The target was a bacterial HTH LytTR-type domain-containing protein.

Target sequence: MKINEYQQDDILEDRIDFYYRRKTQEVTDILDFLKKHRLRLSGKTNEREILFSLNEVYYFESVDKKIFAYLEHEVVQIDDLRLQDLENAYFELGFIRVNKSTVLNVYKINALKPALNMRVVALLDNGEKIQINRSYKAKFNSFLNMMNQGGF

Starting nanobody (VHH), numbered sequentially along the chain: QVQLVESGGGLVQAGGSLRLSCAASGLIFRLYTMGWFRQAPGKEREFVAAIFSEGNADYADSVKGRFTISRDNSKNTQYLQMNSLKPEDTAVYYCAAGNLFISGEPDDYAYWGQGTQVTVSS

This is the structural model for those sequences.
């Protein structure tokens, strides 16, 4: 892949032009990354509001009916949303429900490992481990296969 | 679209070695179980080996100790090192990708390559 970079002080906004011959998985992954970069969410930590990109999210977790986004270095609370809302909104961008309390970003998974009682452990690239419960395994497999078709 | 492309097949004398490769595209490779199956003329397709996302492997009894499966997630490629080859290893070898959990059943694999011929002469 050829990459050209130009700095121009007089442009009105930053620009990416992406040319490709075929919409391969590599191309799709780049496009999904760019789409997620533009999607911004706000949440609270230590009584400050933080604006963050969807690309920064490893997973969303529901704890005591509150929703938390787990980022690389921070955990932020998101108000006025349910876990199901996040699942539905970001399904096509690689976010899938994997247990009662967690919506996981599959692009953050480094590896999948079998666990006891027919569960699967997702090892994230930040070293965290997330369980995919037995009843969610079939949905997770179907989701990965659907992503291979270049969208939903 | 998902594509699995095998290479490295050929003709080899008994006792020799071959290394098969399968280049994958159009999937999040590191999350899939990758497998090898083979089919000799007039026989059903049979399981050879599989490698899980985390790197553990499973082998058919007939190839244990002779074949080694591996994967390189940075290259979206899996490999089958075949040592101490026997005439009964002669078959078309297929790359497959599928289910999070291995079984020796072809139905657990969603994606298949076109195959590469391995011929072991006496």
């Amino acid at each position: 892949m050829k990459i050209n970079e130009y700095q121009q002080d007089d442009i009105l906004e930053d620009r990416i032009d992406f040319y490709y011959r075929r919409k391969t998985q590599e191309v799709t992954d780049i496009l999904d990354f760019l789409k997620k970069h533009r999607l911004r969410l706000s949440g609270k930590t230590n009584e400050r509001e933080i604006l963050f990109s969807l690309n920064e999210v490893y997973y969303f977790e529901s704890v005591d009916k509150k929703i938390f986004a787990y980022l690389e270095h921070e955990v932020v609370q998101i108000d006025d949303l349910r876990l199901q809302d996040l699942e539905n909104a970001y399904f096509e961008l690689g976010f899938i429900r994997v247990n009662k309390s967690t919506v996981l970003n599959v692009y953050k998974i480094n590896a999948l490992k079998p666990a006891l009682n027919m569960r699967v452990v997702a090892l994230l690239d930040n070293g965290e481990k997330i369980q995919i419960n037995r009843s969610y395994k079939a949905k997770f497999n179907s989701f990965l296969n659907m992503m291979n078709q270049g969208g939903f | 679209q998902v594509q699995l492309v095998e290479s490295g097949g050929g003709l080899v004398q008994a006792g020799g070695s071959l290394r098969l490769s399968c280049a994958a595209s159009g999937l999040i490779f590191r999350l899939y179980t990758m497998g090898w199956f083979r089919q000799a003329p007039g026989k059903e397709r049979e399981f050879v080996a599989a490698i899980f996302s985390e790197g553990n492997a499973d082998y058919a009894d007939s190839v244990k100790g002779r074949f080694t499966i591996s994967r390189d997630n940075s290259k979206n490629t899996q490999y089958l090192q075949m040592n101490s080859l026997k005439p009964e290893d002669t078959a078309v070898y297929y790359c497959a990708a599928g289910n999070l959990f291995i079984s020796g059943e072809p139905d657990d694999y969603a994606y298949w390559g076109q195959g590469t011929q391995v011929t072991v002469s006496s």

All structures and changes in binding described here were predicted by computation, and none was measured.

## Variant 1: Gly26Tyr

Binder Gly26, in CDR1, only grazed target Gln25 and Asn148 before it was replaced with tyrosine. The variant ranked lower than its parent, the starting design. Tyr26 rested against target Gln25, while binder Ile28 gained contact with target Met147 and a backbone hydrogen bond to Asn148, which binder Tyr32 also leaned on. These added contacts did not explain the decline.

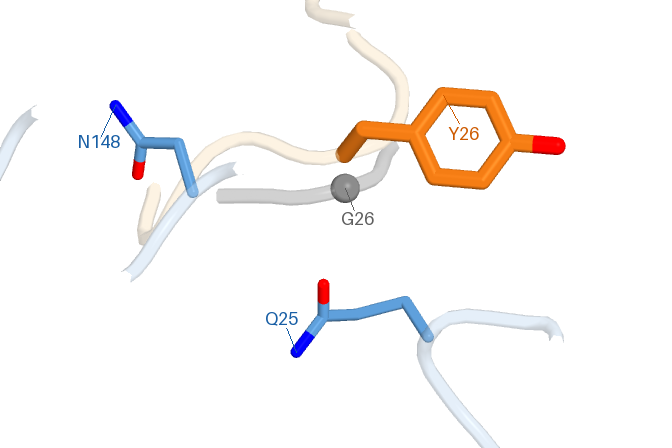
Gly26Tyr is shown with target Gln25 and Asn148, the old side chain in gray, the new one in orange and the target residues in blue. The close-ups each come from a single predicted structure, whose polar contacts are dashed; the description keeps to bonds found in a majority of the models.

## Variant 2: Leu31Gly + Leu100His

Two binder leucines were edited together: Leu31 in CDR1, which lay against target Ile109, Leu112 and Leu144, and Leu100 in CDR3, which met target Leu112, Phe140 and Asn141. This pair ranked far lower than the parent. The binder could no longer be placed with confidence. Loss of nonpolar contact around target Leu112 was a likely cause, although the variant did not separate the edits.

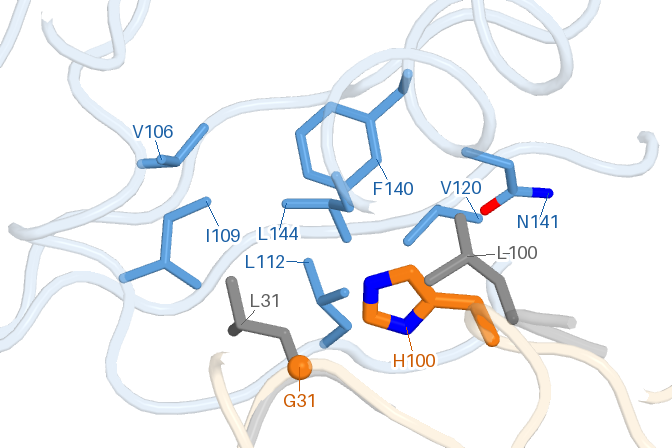
Leu31Gly + Leu100His is overlaid on the parent's pose, near target Ile109, Leu112, Phe140 and Leu144.

## Variant 3: Leu31Glu

Glutamate replaced binder Leu31, the side chain facing target Ile109, Leu112 and Leu144. The resulting design ranked far lower, and no reliable binding arrangement emerged. A carboxylate among these hydrophobic residues would probably have shed its water without finding a compensating partner.

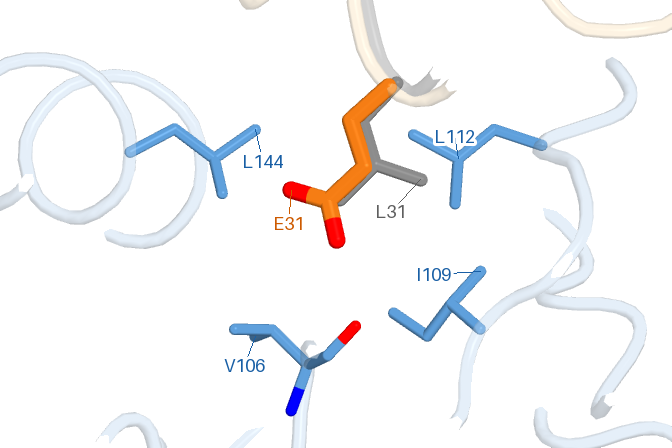
Leu31Glu is superimposed on the parent's pose, with target Val106, Ile109, Leu112 and Leu144.

## Variant 4: Leu31Ala

Binder Leu31 was shortened to alanine, leaving a methyl group where leucine had reached target Ile109, Leu112 and Leu144. Relative to the parent, it ranked far lower. Its position on the target was uncertain. Because alanine introduced no charge, the result suggested that the site needed enough nonpolar bulk to fill it.

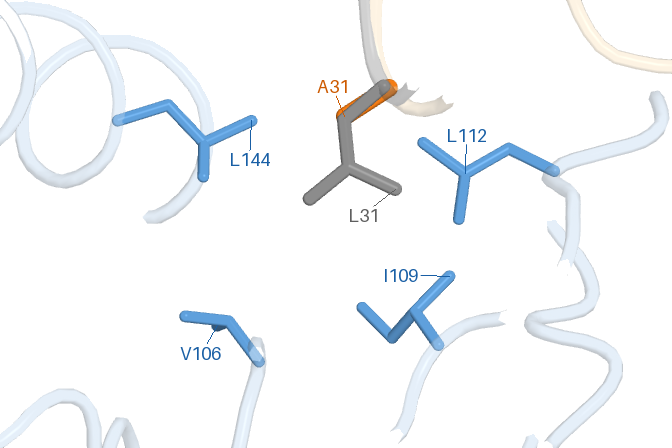
Leu31Ala is shown among target Val106, Ile109, Leu112 and Leu144.

## Variant 5: Tyr32Ile + Glu54Ser

In the parent, binder Tyr32 in CDR1 formed hydrogen bonds with target Asn145, Asn148 and the backbone of Leu144. Binder Glu54 in CDR2 bonded backbone to backbone with target Leu112 and lay against Lys113. With isoleucine and serine at these positions, the design ranked far lower and gave no dependable model of the complex. Isoleucine lacked the reach and hydroxyl group of tyrosine, a plausible explanation, but a contribution from Ser54 could not be excluded.

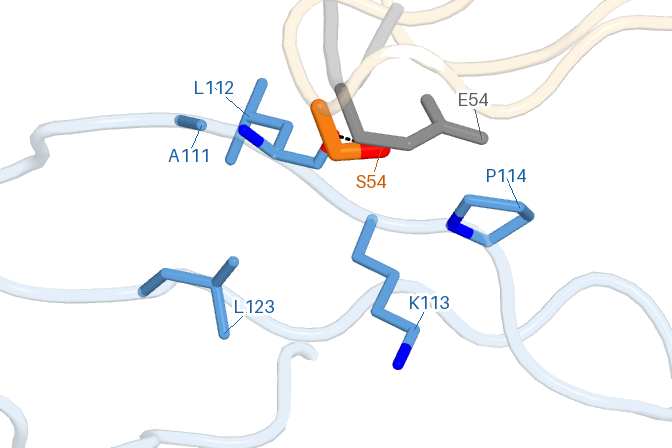
Glu54Ser is shown beside target Ala111, Leu112, Lys113 and Pro114.

## Variant 6: Leu100Phe

Binder Leu100, in contact with target Leu112, Phe140 and Asn141, was enlarged to phenylalanine. The variant ranked about level with the parent and was not carried forward. The ring kept those neighbors and also reached target Val120 and Lys137. Broader contact from this position apparently added little to predicted binding.

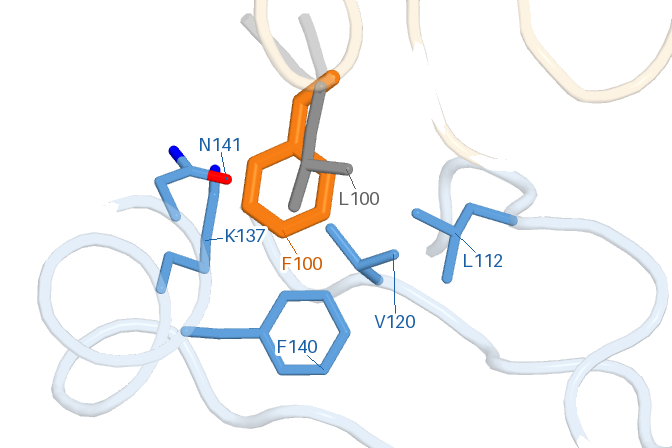
Leu100Phe appears with target Leu112, Val120, Lys137, Phe140 and Asn141.

## Variant 7: Glu54Asp + Leu100Pro

Binder Glu54, which bonded to the target Leu112 backbone and touched Lys113, was shortened to aspartate. Proline replaced binder Leu100 beside target Leu112, Phe140 and Asn141. The ranking was essentially unchanged, and the parent was retained. Asp54 lost the backbone bond and only skimmed target Ala111 through Pro114, while Pro100 kept contact with target Leu112 alone. Unless the edits offset each other, neither that bond nor the full leucine side chain seemed essential.

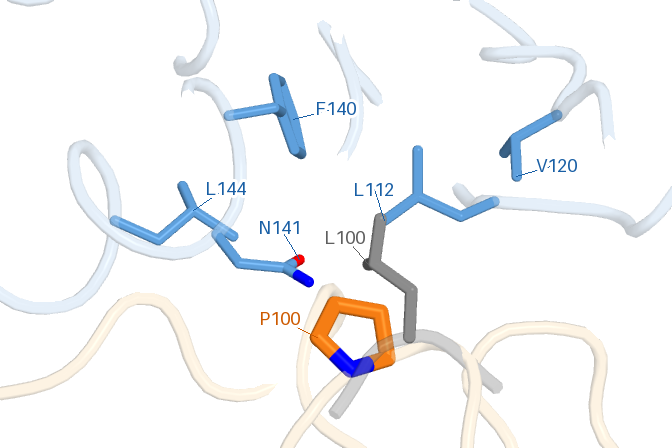
Leu100Pro is shown with target Leu112, Val120, Phe140, Asn141 and Leu144.

## Variant 8: Glu54Gly + Phe101Asp

Glycine replaced binder Glu54 next to target Leu112 and Lys113, and aspartate replaced CDR3 Phe101, whose ring met target Pro114, Val120 and Lys137. Together the edits ranked lower than the parent.

Gly54 preserved the backbone bond to target Leu112 but lost the Lys113 contact, and Asp101 traded the ring's contacts for a salt bridge with target Lys137. Binder Phe52 and Leu100 newly touched target Pro114 and Lys137, respectively. These gains probably did not repay the lost packing, though added flexibility from glycine could also have mattered.

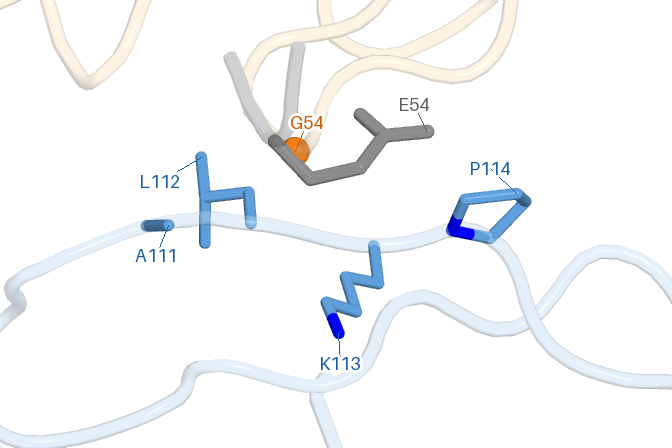
Glu54Gly appears alongside target Ala111, Leu112, Lys113 and Pro114.

## Variant 9: Tyr32Val + Ser53Asn

Binder Tyr32, the hydrogen-bond partner of target Leu144, Asn145 and Asn148, became valine. Binder Ser53 in CDR2, which sat against target Leu112 and bonded to its backbone, became asparagine. The combination ranked far lower, with no trustworthy placement on the target. Valine could not supply tyrosine's side-chain hydrogen bonds, and asparagine may have fitted poorly so near the target backbone. Either edit could have been responsible.

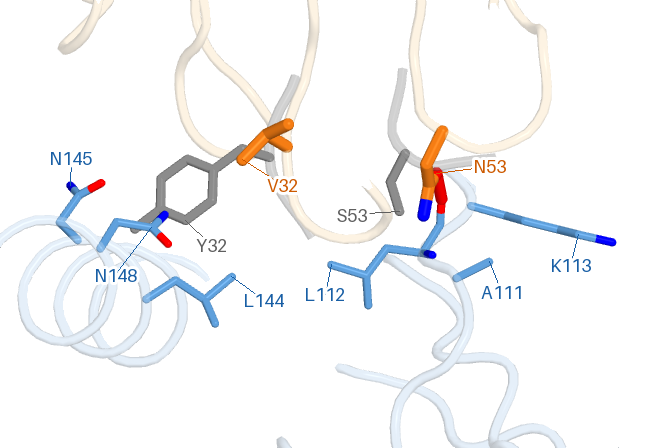
Tyr32Val + Ser53Asn is shown with target Leu112, Leu144, Asn145 and Asn148.

## Variant 10: Leu27Asp + Ser53Arg

Charges were introduced at binder Leu27, a CDR1 residue lightly touching target Gln25 and Asn148, and at binder Ser53, which bonded to the target Leu112 backbone. This variant ranked far lower than the parent. Its binding geometry was too uncertain to assign contacts. Arginine may have crowded a space suited to serine, but the effect of the aspartate was not isolated.

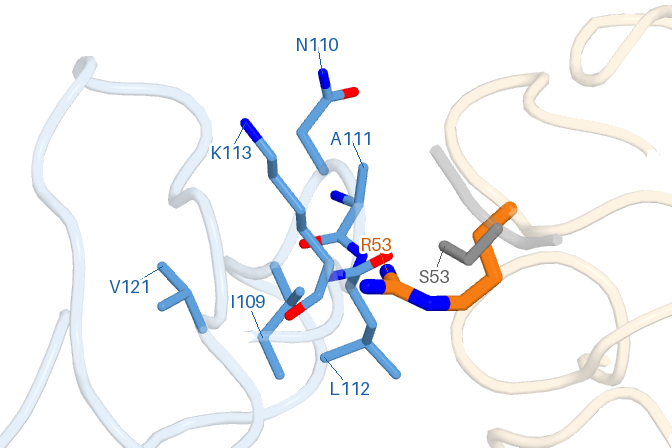
Ser53Arg is overlaid on the parent's pose, beside target Ile109 through Lys113 and Val121.

## Variant 11: Leu100Asn + Ala110Ser

Both edits made CDR3 more polar. Binder Leu100 had contacted target Leu112, Phe140 and Asn141, whereas binder Ala110 had no persistent partner on the target. The variant ranked higher and became the parent.

Asn100 made no stable target contact in this model, and binder Ser110 only brushed target Asn145. However, the unedited binder Asn99 gained backbone-mediated hydrogen bonds with target Asn141 and a hydrogen bond to Asn145, while binder Glu54 lost its backbone bond to target Leu112. The benefit may have come from the loop settling against the target helix, and could not be assigned to either edit alone.

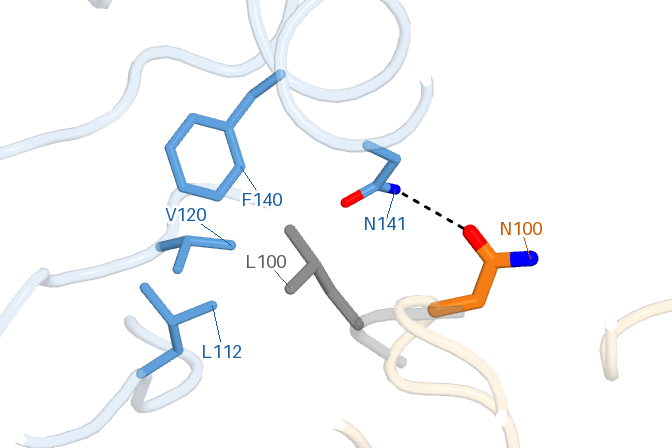
Leu100Asn is shown near target Leu112, Val120, Phe140 and Asn141.

## Variant 12: Gly26Leu

Leucine was placed at binder Gly26, which still made only glancing contact with target Gln25 and Asn148. This edit ranked higher and was carried forward.

Leu26 itself scarcely reached target Asn148. Binder Leu27, however, gained contact with target Met147 and a backbone hydrogen bond to Asn148, and binder Ile28 reached target Val106. Binder Tyr111 lost its bond to target Asn148. The gain was probably indirect, through a shift in CDR1. Since tyrosine here had ranked lower on the earlier parent, simply replacing glycine did not appear sufficient.

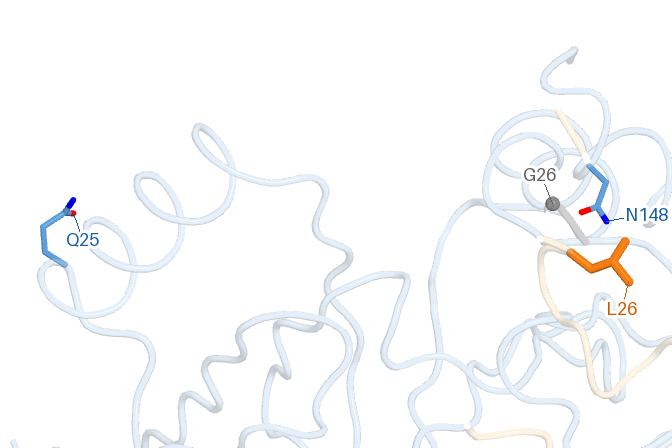
Gly26Leu appears with target Gln25 and Asn148.

## Variant 13: Leu31Thr

Binder Leu31, now surrounded by target Ile109, Ala111, Leu112 and Leu144, was changed to threonine. The design ranked lower than the parent. Thr31 retained contact with target Ile109 and Leu112 but not Ala111 or Leu144, and binder Tyr32 lost its bond to the target Leu144 backbone. The shorter, more polar side chain likely underfilled the site and unsettled its neighbor.

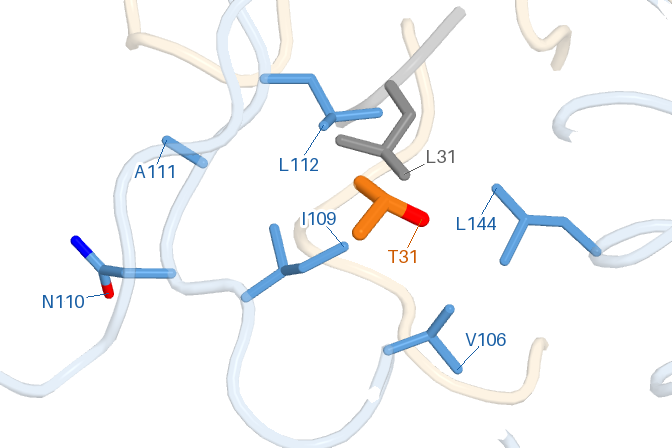
Leu31Thr is shown among target Ile109, Ala111, Leu112 and Leu144.

## Variant 14: Leu27Ile + Glu54Tyr

Isoleucine replaced binder Leu27, which touched target Met147 and bonded through its backbone to Asn148. Tyrosine replaced binder Glu54, whose remaining contact was target Lys113. Ranking higher, this variant became the next parent.

Ile27 kept the leucine's interactions and added packing against target Tyr107 and Asn148, while Tyr54 spread across target Leu112, Lys113 and Pro114. An aromatic ring plausibly suited the nonpolar surfaces of leucine, proline and the lysine stem. Both edits extended the interface, so their shares of the gain remained unresolved.

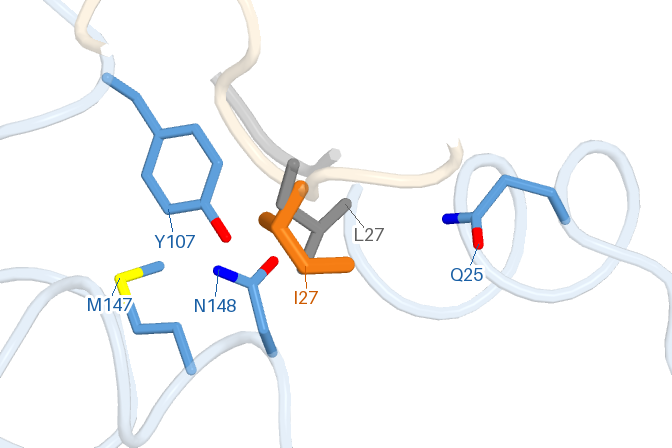
Leu27Ile is shown with target Gln25, Tyr107, Met147 and Asn148.

## Variant 15: Arg30Met + Tyr54Lys

Binder Arg30 in CDR1 formed hydrogen bonds to the backbone of target Tyr107 and Ile109 and lay against Asn110. It became methionine, while binder Tyr54, covering target Leu112 through Pro114, became lysine. The pair ranked far lower, and the complex could not be modelled with confidence. Methionine lacked arginine's hydrogen-bond donors, and lysine exchanged the ring for a positive charge near target Lys113. Either change might have disrupted the interface.

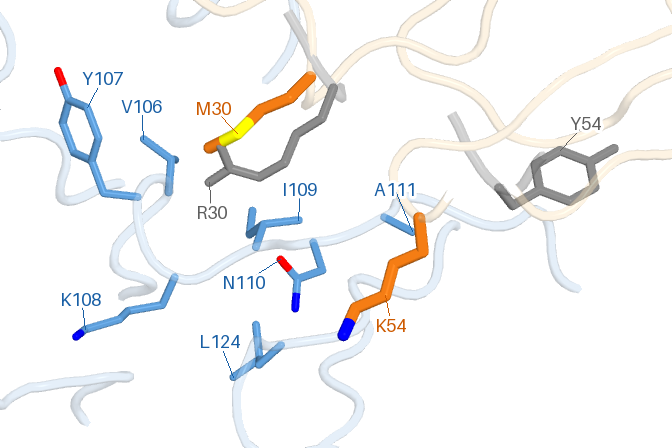
Arg30Met + Tyr54Lys appears with target Val106 through Ala111 and Leu124.

## Variant 16: Arg30Lys + Leu31Ile

Lysine replaced binder Arg30, which bonded to the target backbone at Tyr107 and Ile109, and isoleucine replaced binder Leu31 amid target Ile109, Ala111, Leu112 and Leu144. Against the parent, the variant ranked lower.

Lys30 stayed against target Asn110 and formed a salt bridge with Asp125, but the backbone bonds disappeared. Ile31 lost target Ala111, which binder Ser53 now touched. Binder Ile28 also lost target Met147, and binder Tyr32 lost its bonds to target Leu144 and Asn145. Preserving charge and hydrophobicity was apparently not enough, suggesting that exact shape mattered at one or both positions.

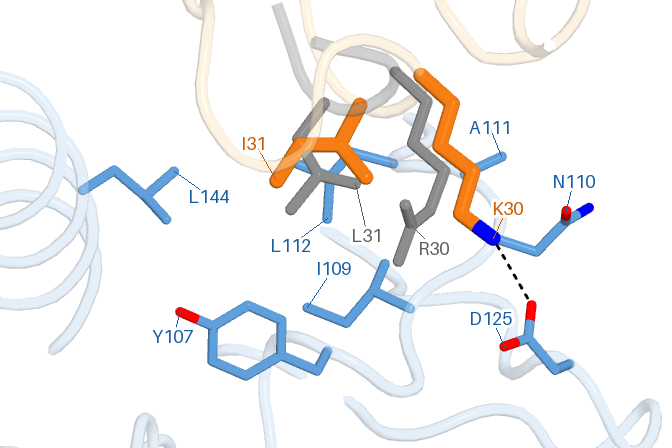
Arg30Lys + Leu31Ile is shown with target Tyr107, Ile109, Asn110, Leu112, Asp125 and Leu144.

## Variant 17: Ser110Asn

Binder Ser110, in faint contact with target Asn145, was changed to asparagine. Variant and parent ranked about equally, and the edit was not kept. Binder Asn110 likewise only grazed target Asn145, although binder Asn99 gained a backbone hydrogen bond to target Asn141. The position was probably peripheral enough to accept either polar residue.

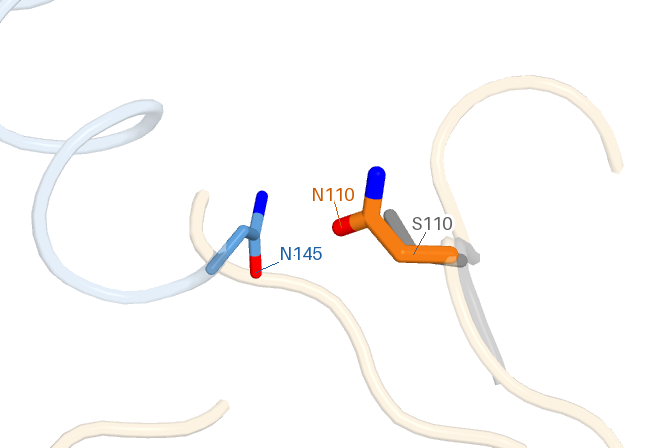
Ser110Asn is shown beside target Asn145.

## Final design

The best design overall was variant 14, carrying Gly26Leu + Leu27Ile + Glu54Tyr + Leu100Asn + Ala110Ser. It ranked far higher than the starting nanobody, and its interface was predicted with confidence.

Final sequence: QVQLVESGGGLVQAGGSLRLSCAASLIIFRLYTMGWFRQAPGKEREFVAAIFSYGNADYADSVKGRFTISRDNSKNTQYLQMNSLKPEDTAVYYCAAGNNFISGEPDDYSYWGQGTQVTVSS

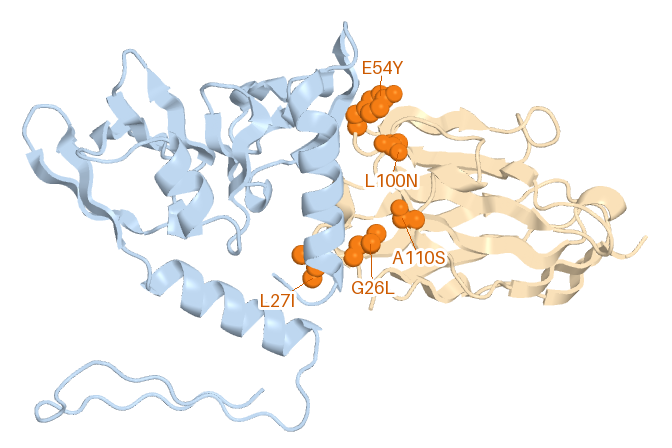
The whole final complex is shown with the target in pale blue, the binder in pale orange and the side chains that differ from the start as orange spheres.

## What the predictions favored

The predictions favored an interface anchored by CDR1. The clearest preference was for leucine at binder position 31, seated among target Ile109, Ala111, Leu112 and Leu144. On either side, binder Arg30 bonded to the target backbone at Tyr107 and Ile109, and binder Tyr32 to target Leu144, Asn145 and Asn148. Aliphatic residues suited binder positions 26 to 28, with Ile27 and Ile28 together covering target Val106, Tyr107 and Met147.

Along the target strand from Leu112 to Pro114, the favored binder offered a small hydroxyl side chain at position 53 and aromatic rings at 54 and 101. Toward the target helix it offered polar groups: in the final model, binder Asn99 and Asn100 bonded to target Asn141, and binder Asn99 and Tyr111 to target Asn145. Preferences at binder positions 27, 30, 32, 53, 54 and 101, and for asparagine at 100, rested on paired edits and were less certain.

The predictions argued against shrinking or charging binder Leu31 and against tyrosine at position 26. More tentatively, they disfavored removing the hydrogen-bonding groups of binder Arg30 or Tyr32, enlarging Ser53, or trading ring packing or bonds to the target backbone for a salt bridge.